Mutating a minibinder against Craniofacial development protein 2-like

The target was Craniofacial development protein 2-like from Silurus, possibly a single domain of it.

Target sequence: MTGKGREIADMMERRKVDMLCVQEIKWKGSKARNIGGGFKLFYYGVDEKRNGIGVILKEEYSKRVVEVKRVSDRVIIMKLEIGGMMINVMSDYAPQVGCEMEQKVRFWSKLDEVVDGIPTNERLVIGTDFNGHVGEGN

Starting binder sequence: LRILFENGKYQVIFYAVRNGKRLIPFIVPAESEEQAERIARRLARRYRGNAYIYDVEKDRVRKV

Here is the predicted structure of the unmutated complex.
């Protein structure tokens, strides 16, 4: 039994959080799984050792998921229908400061491309993790 | 619909202006208020918008 999933579910319930963007889930695969407490995790990971991106939803919202795009191991986007409105939630994990410039450019270009492809009459929220390095040194 | 990141004592909420009128919130976790302000400045270099810092523990938000 994993204590981490339950702890997250308890926190989400306590703070009345409907959706949580998560990163560094070090699980291989492209799955949706229950984590307890009435919450469900949608994730994508290439391997068990690094990266991994996901979104945790209250179960009532998981039933409203229209589409899940696993763009890469750094970008996942979900579309939900709530009350006749389409809401897009993106969870992303920006490359570390030390990564090659090409990798950084590719990531930000891809993110902008995805954002531009979302109809303006739909809502979009972006959860971005800057990979901890934003606060280091310089 | 309340959306947060997994961790961070603070969360930067940056409302980016897209296509002239569209507000797109970026939500970014931070370990300290200083880091949160740095993140807000970095987002402001890439996007036009307004930044807020949410103190998760105190459940308070302020504009940057």

Nothing was measured in a lab: the structures were predicted, and each effect was judged by a computed score for the interface.

Step 1 mutated binder Val28 to Trp, and the variant scored far below the starting design. In the binder's third strand, valine had rested against target Thr128 and Phe130. With tryptophan, the binder could not be placed reliably, so its new contacts were unknown. The large indole probably did not fit the space that valine filled. The starting design remained the running best.

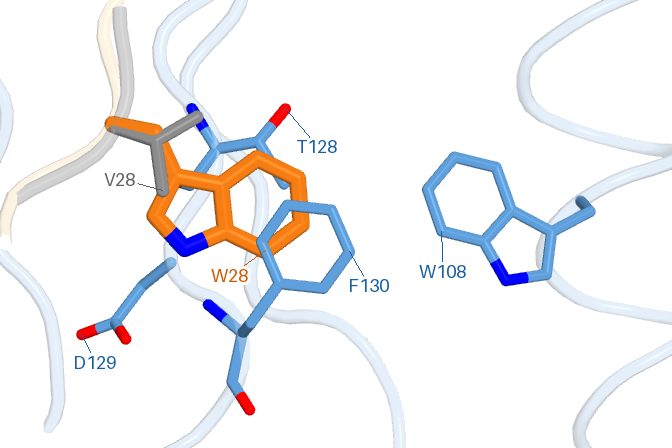
Binder Val28 to Trp, laid onto the earlier pose, with the old side chain gray, the new one orange, and target Trp108, Thr128, Asp129 and Phe130 blue. In every panel, a dashed line is a polar contact in that particular model; some don't hold up in repeat predictions, and the text doesn't count them.

Step 2 changed binder Pro25 to Phe and scored about level with the running best. Both residues, in the third strand, touched target Val125 and made a backbone hydrogen bond with target Ile126. Phenylalanine, which has the backbone NH that proline lacks, added another with target Leu124. This extra strand pairing brought no clear benefit, and the mutation was not kept.

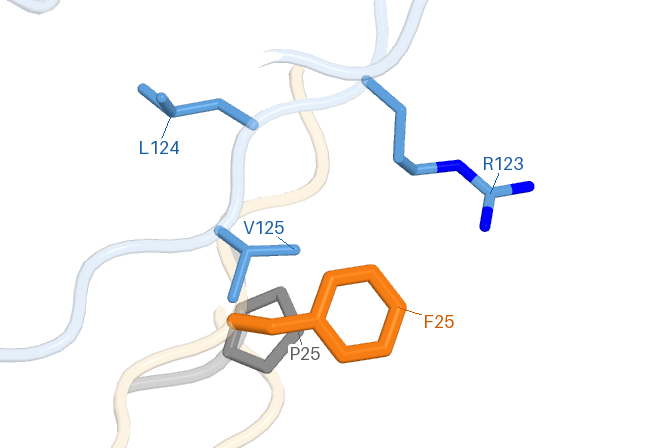
Binder Pro25 to Phe beside target Arg123, Leu124 and Val125.

Step 3 combined binder Glu6 to Ser with Pro25 to Glu, and the pair was superior by the score. In the loop after the first strand, Glu6 had formed a salt bridge with target Lys4. Serine gave that up but kept the backbone pairing with target Cys21, added a hydrogen bond to that residue's backbone, and settled against target Leu20 and Val22. Binder Glu25 kept proline's contacts while gaining a salt bridge with target Arg123 and a backbone bond with target Leu124. Either the closer fit or the new charge pair could have contributed, so neither mutation could be credited alone. Both were carried forward.

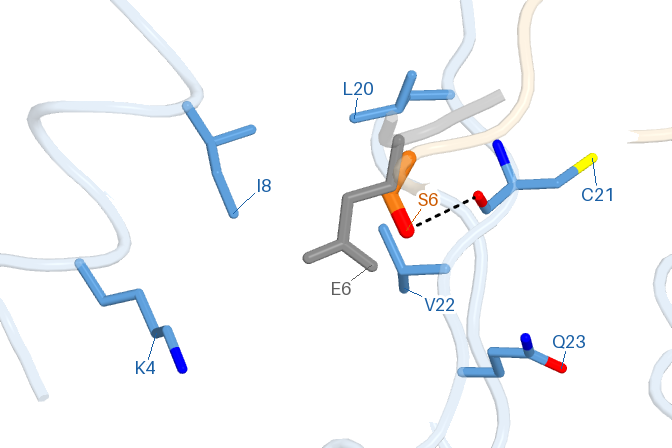
Binder Glu6 to Ser among target Lys4, Ile8, Leu20, Cys21 and Val22.

In step 4, binder Phe5 to His scored above the new running best. From the first strand, phenylalanine had reached target Cys21, Gln23, Gly127, Thr128 and Asp129, whereas histidine touched only Gln23 and Gly127. A smaller, more polar ring may have suited this fairly polar patch, although no new hydrogen bond appeared to explain the gain. His5 joined Ser6 and Glu25 in the running best.

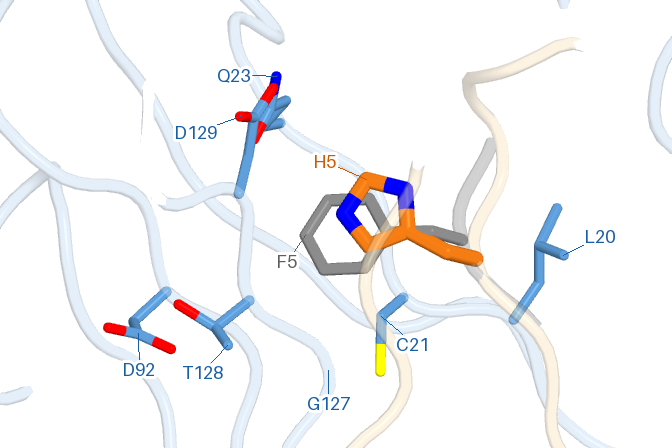
Binder Phe5 to His near target Cys21, Gln23, Gly127, Thr128 and Asp129.

Step 5 paired binder Leu23 to Asp with Asp59 to Asn, a combination expected to hurt. Leu23, in the third strand, had only grazed target Leu124, while aspartate made a backbone bond with it and lay against target Arg123. In the fifth strand, binder residue 59 still met target Arg15 but had lost its negative charge. Weaker attraction to that arginine was one possible cause, though the two effects could not be separated. Neither mutation was kept.

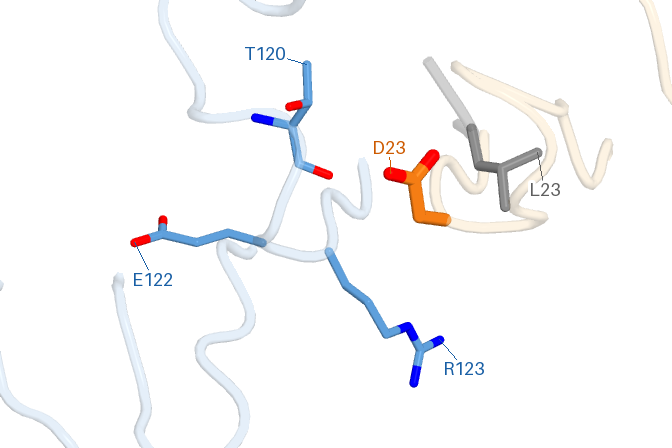
Binder Leu23 to Asp beside target Thr120, Glu122 and Arg123.

Step 6, binder Ile27 to Phe, was inferior by the score and was dropped. This third-strand residue kept its contact with target Val125 and its backbone bonds with target Ile126 and Thr128, so the local contacts did not explain the decline. Elsewhere, a few contacts formed and binder Asp59 parted from target Arg15, suggesting that the larger ring nudged the binder's position.

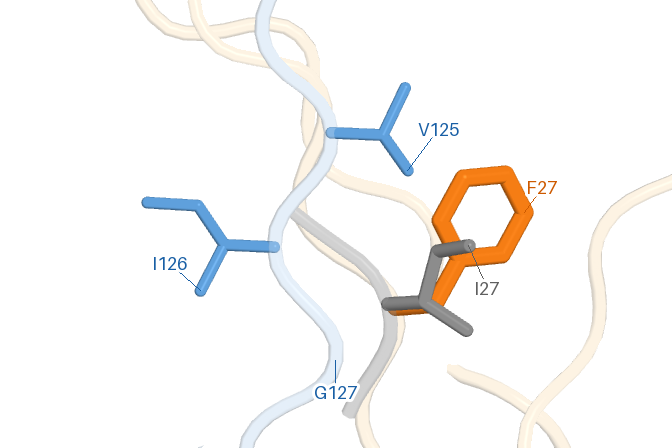
Binder Ile27 to Phe against target Val125, Ile126 and Gly127.

Step 7 shortened binder Ile24 to Val, leaving the score about the same. Isoleucine had lain against target Leu124 and Ile126, and valine met target Val115 and Leu124 instead. This hydrophobic patch beside the third strand seemed to accept either branched side chain. The running best kept isoleucine.

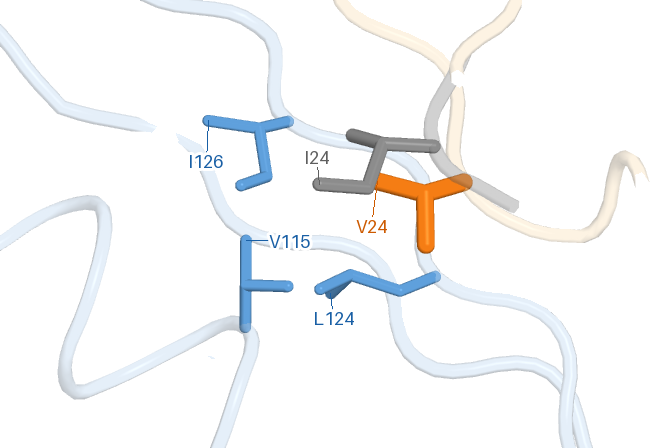
Binder Ile24 to Val among target Val115, Leu124 and Ile126.

Step 8 introduced binder Leu4 to Trp and Glu57 to Tyr, which together scored below the running best. In the first strand, tryptophan preserved leucine's contact with target Val17 and the backbone bonds with target Met19 and Cys21, and also reached target Met11 and Arg15. Binder loop residue 57 lost its faint contact with that arginine, and binder Asp59 lost touch with it too. Crowding or reduced negative charge around target Arg15 may have been responsible. Both mutations were discarded.

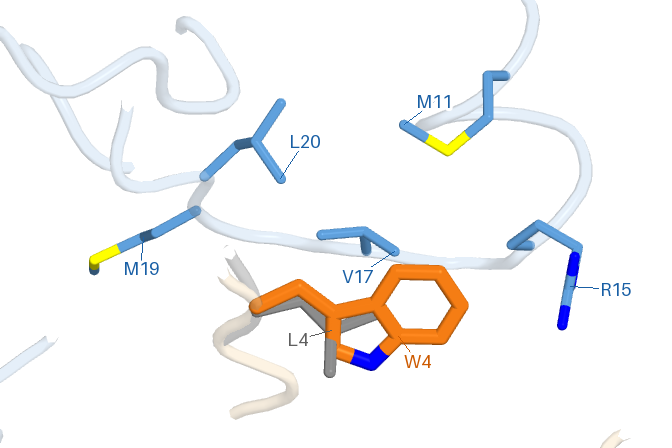
Binder Leu4 to Trp near target Met11, Arg15, Val17, Met19 and Leu20.

In step 9, binder Arg45 to Gln made no appreciable difference to the score and was not retained. From the helix, arginine had only brushed target Gly137, and glutamine found no lasting partner. A position so marginal to the interface probably had little to lose.

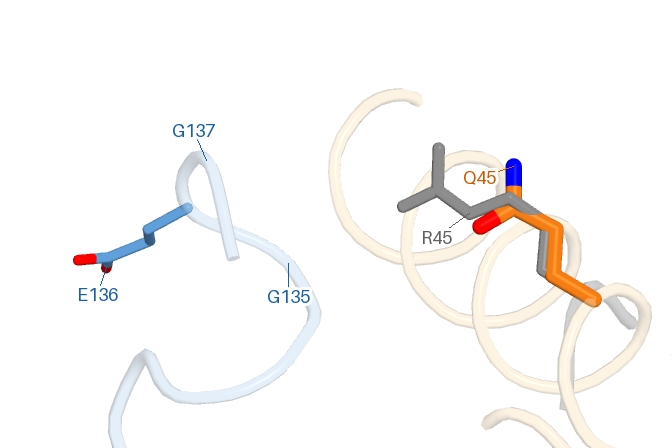
Binder Arg45 to Gln near target Gly135, Glu136 and Gly137.

Step 10 exchanged binder Arg2 for Lys and scored on a par with the running best. Both loop residues leaned on target Val17 and formed hydrogen bonds with target Arg15, Asp18 and Met19. Most of that bonding used the binder's backbone, and lysine preserved the positive charge, which plausibly explained the tolerance. Arginine stayed.

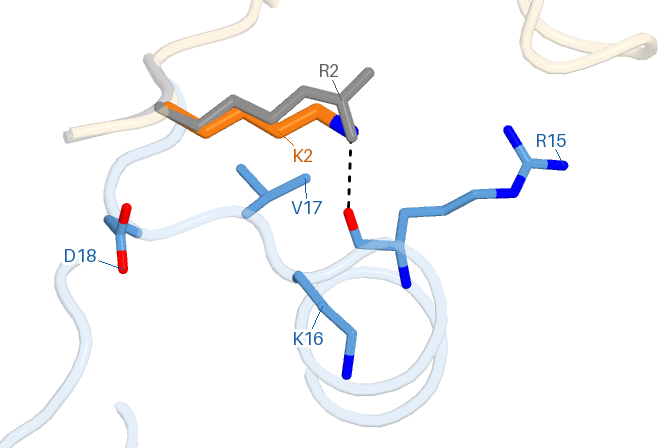
Binder Arg2 to Lys alongside target Arg15, Lys16, Val17 and Asp18.

Step 11, binder Ser6 to Tyr, was expected to hurt. Tyrosine still touched target Leu20 and Val22 and extended to target Ile8. The backbone pairing with target Cys21 survived, but serine's additional hydrogen bond to that backbone did not. A small hydroxyl close to the main chain appeared more useful here than a broad ring, and serine was retained.

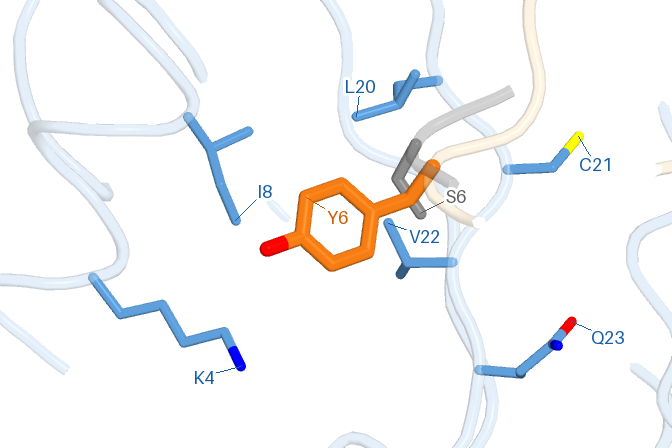
Binder Ser6 to Tyr among target Ile8, Leu20, Cys21 and Val22.

Step 12 joined binder Arg2 to Gln with Phe26 to Tyr, and the result was inferior by the score. Glutamine kept arginine's contacts and added a hydrogen bond to the backbone of target Lys16. Tyrosine, in the third strand, sat against target Ile126 as phenylalanine had. Farther away, binder Arg46 lost its salt bridge with target Asp112, and binder Asp59 left target Arg15. Those losses, the removed charge or a hydroxyl in hydrophobic surroundings could each have mattered. The pair was set aside.

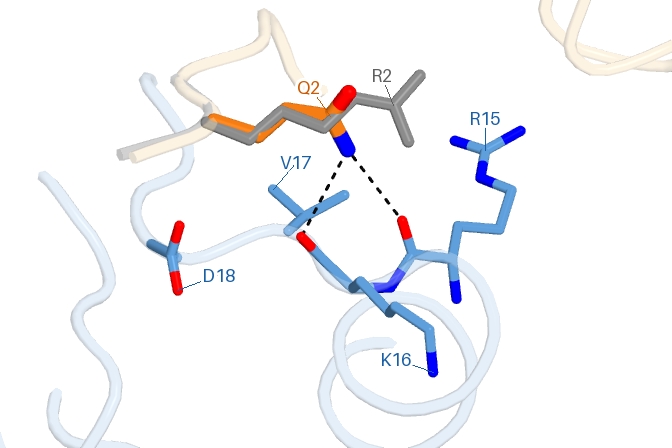
Binder Arg2 to Gln alongside target Arg15, Lys16, Val17 and Asp18.

Step 13 enlarged binder Ile24 to Trp, which scored below the running best and was not kept. Tryptophan held on to target Leu124 and traded target Ile126 for Val115. Valine had made the same trade without penalty, so the indole's bulk or shape was a likelier cause than the change of partners.

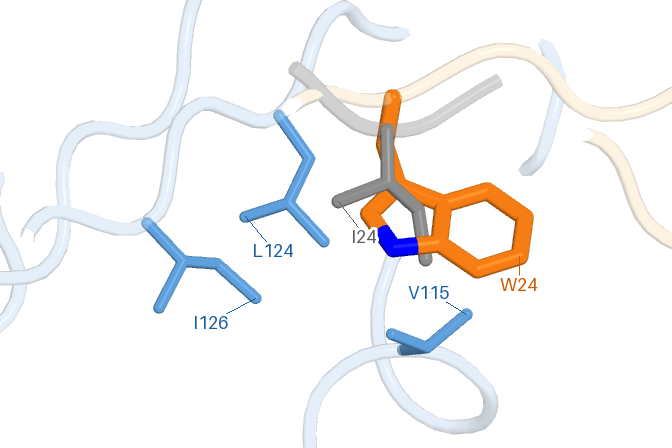
Binder Ile24 to Trp among target Val115, Leu124 and Ile126.

In step 14, binder Glu57 to Gly was expected neither to help nor to hurt. This loop position only skimmed target Arg15 before and after, so its side chain apparently contributed little. The result also made the loss of this charge a poor explanation, on its own, for step 8. The running best was unchanged.

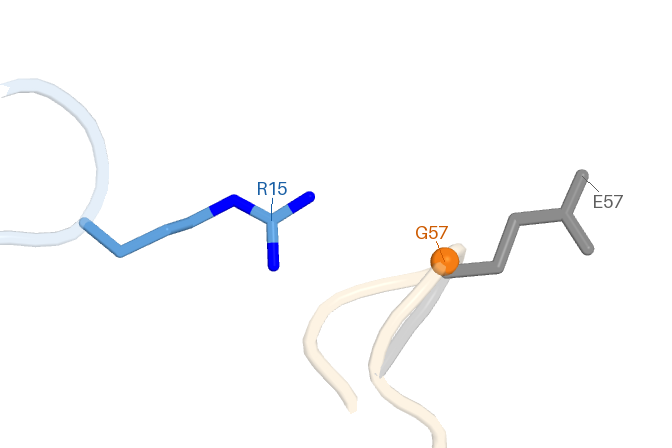
Binder Glu57 to Gly near target Arg15.

Step 15 mutated binder Arg18 to Leu, and the score held roughly steady. Arginine, in the second strand, had formed a salt bridge with target Asp116, whereas leucine made only glancing contact with target Val115. Meanwhile, binder Arg22 gained a hydrogen bond to the backbone of target Val115 and a contact with target Ile118. These may have compensated, or the salt bridge may have been worth little. Leucine was not adopted.

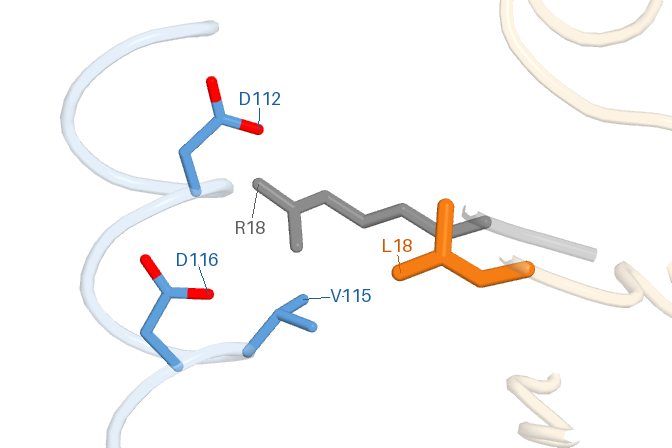
Binder Arg18 to Leu facing target Asp112, Val115 and Asp116.

Step 16 made two first-strand mutations, binder Leu4 to Gly and His5 to Ser, and scored below the running best. Glycine kept the backbone bonds with target Met19 and Cys21 but had no side chain to cover target Val17. Serine lost histidine's contacts with target Gln23 and Gly127, and the neighboring binder Ser6 lost target Val22 and its extra bond to Cys21. Less side-chain contact and a more flexible strand probably loosened this stretch, though each mutation's share was unknown. Neither was carried forward.

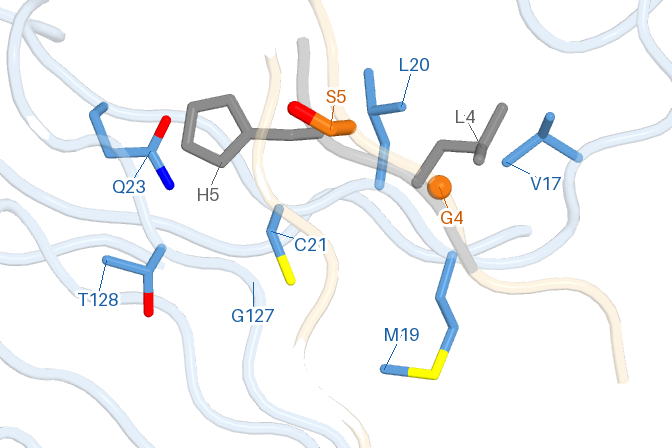
Binder Leu4 to Gly and His5 to Ser near target Val17, Met19, Cys21, Gln23 and Gly127.

Step 17 combined binder Leu1 to Ile with Ile24 to Asn and was far inferior by the score. Leucine, at the binder's N-terminus, had nestled among target Asp18, Tyr61, Ile82 and Ile87, but isoleucine made no stable contact. Binder residue 24 left target Leu124 and Ile126 and formed a backbone bond with target Thr120, suggesting that the binder had shifted. A polar amide would be a poor match for that hydrophobic patch, but the altered branching at position 1 could also have contributed. Both mutations were rejected.

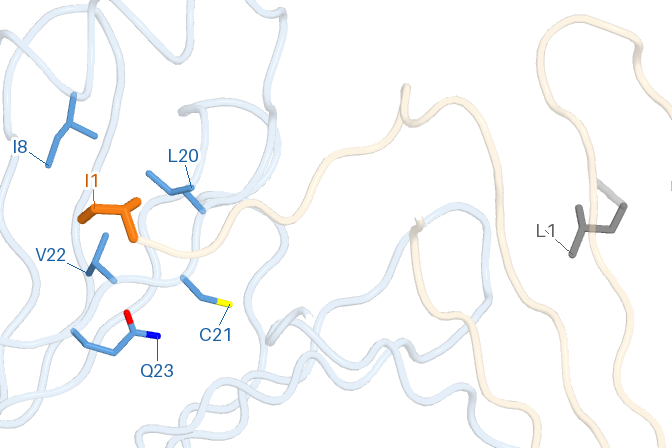
Binder Leu1 to Ile, with the old binder laid onto the new pose, near target Ile8, Leu20, Cys21, Val22 and Gln23.

Step 18, binder Val28 to Ile, scored about even with the running best and was not taken up. Isoleucine kept the contact with target Phe130 and also reached target Thr128. Set beside the tryptophan in step 1, this suggested room for one more carbon but not for a double ring.

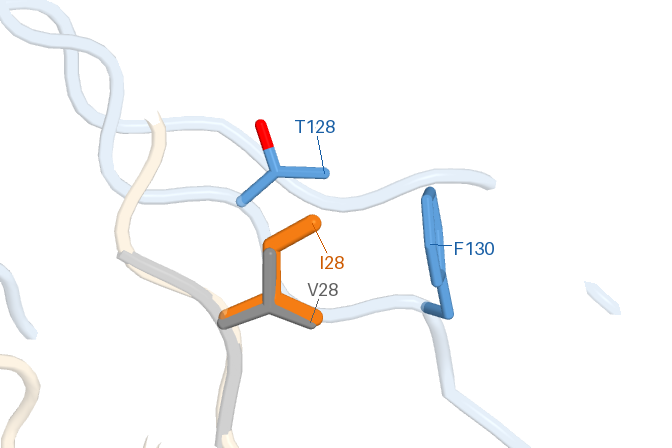
Binder Val28 to Ile against target Thr128 and Phe130.

Step 19 trimmed binder Ile27 to Ala, with little effect on the score. Alanine lost the contact with target Val125 but preserved the backbone bonds with target Ile126 and Thr128. Since phenylalanine had been inferior here, the position seemed to serve mainly through its backbone and to tolerate shrinking better than growing. Isoleucine remained.

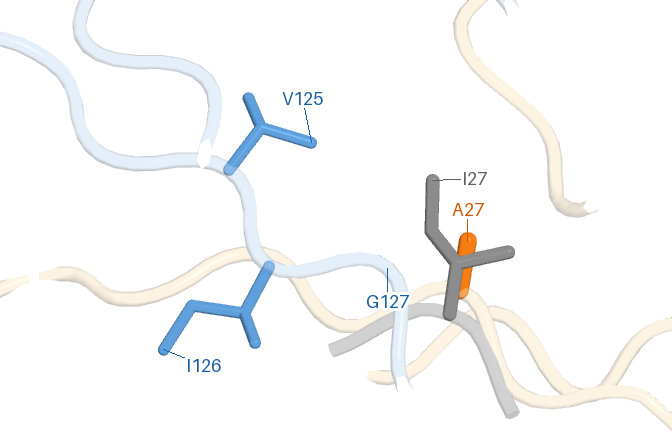
Binder Ile27 to Ala against target Val125, Ile126 and Gly127.

The best design overall came from step 4. It carried Phe5 to His, Glu6 to Ser and Pro25 to Glu, scored far above the start, and had a confidently predicted interface.

Final binder sequence: LRILHSNGKYQVIFYAVRNGKRLIEFIVPAESEEQAERIARRLARRYRGNAYIYDVEKDRVRKV

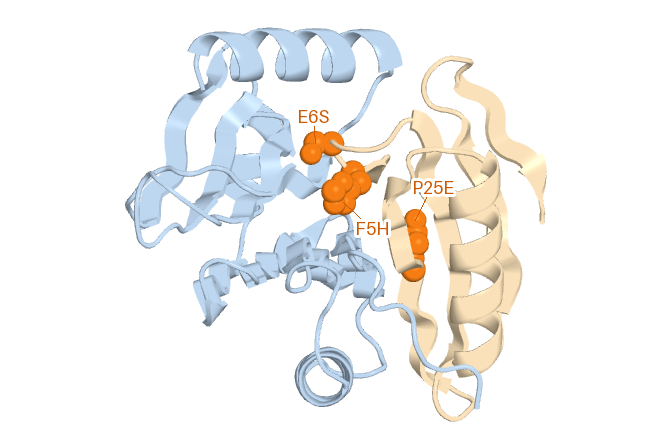
The final complex, with the target pale blue, the binder pale orange, and the mutated side chains His5, Ser6 and Glu25 as orange spheres.

The predictions favored a binder that paired its backbone with two stretches of the target: binder residues 2, 4 and 6 with target Asp18, Met19 and Cys21, and binder residues 25 and 27 with target Leu124, Ile126 and Thr128. Along that framework they preferred histidine to phenylalanine at binder position 5, and a small serine at 6 together with glutamate at 25, although the glutamate's salt bridge was absent from the final model. Medium, branched hydrophobic side chains suited binder position 24, by target Leu124, and position 28, by target Phe130. The favored design also kept binder Leu1, Leu4 and Phe26 on hydrophobic partners and binder Asp59 beside target Arg15, though these were changed only in paired mutations.

The predictions disfavored large aromatic side chains at binder positions 6, 24, 27 and especially 28, as well as the combinations that stripped side chains from the first strand or put a polar residue at 24. They were largely indifferent to the single mutations at binder positions 2, 18, 45 and 57. Overall, they favored side chains sized to fit beside the paired strands over those that simply touched more of the target.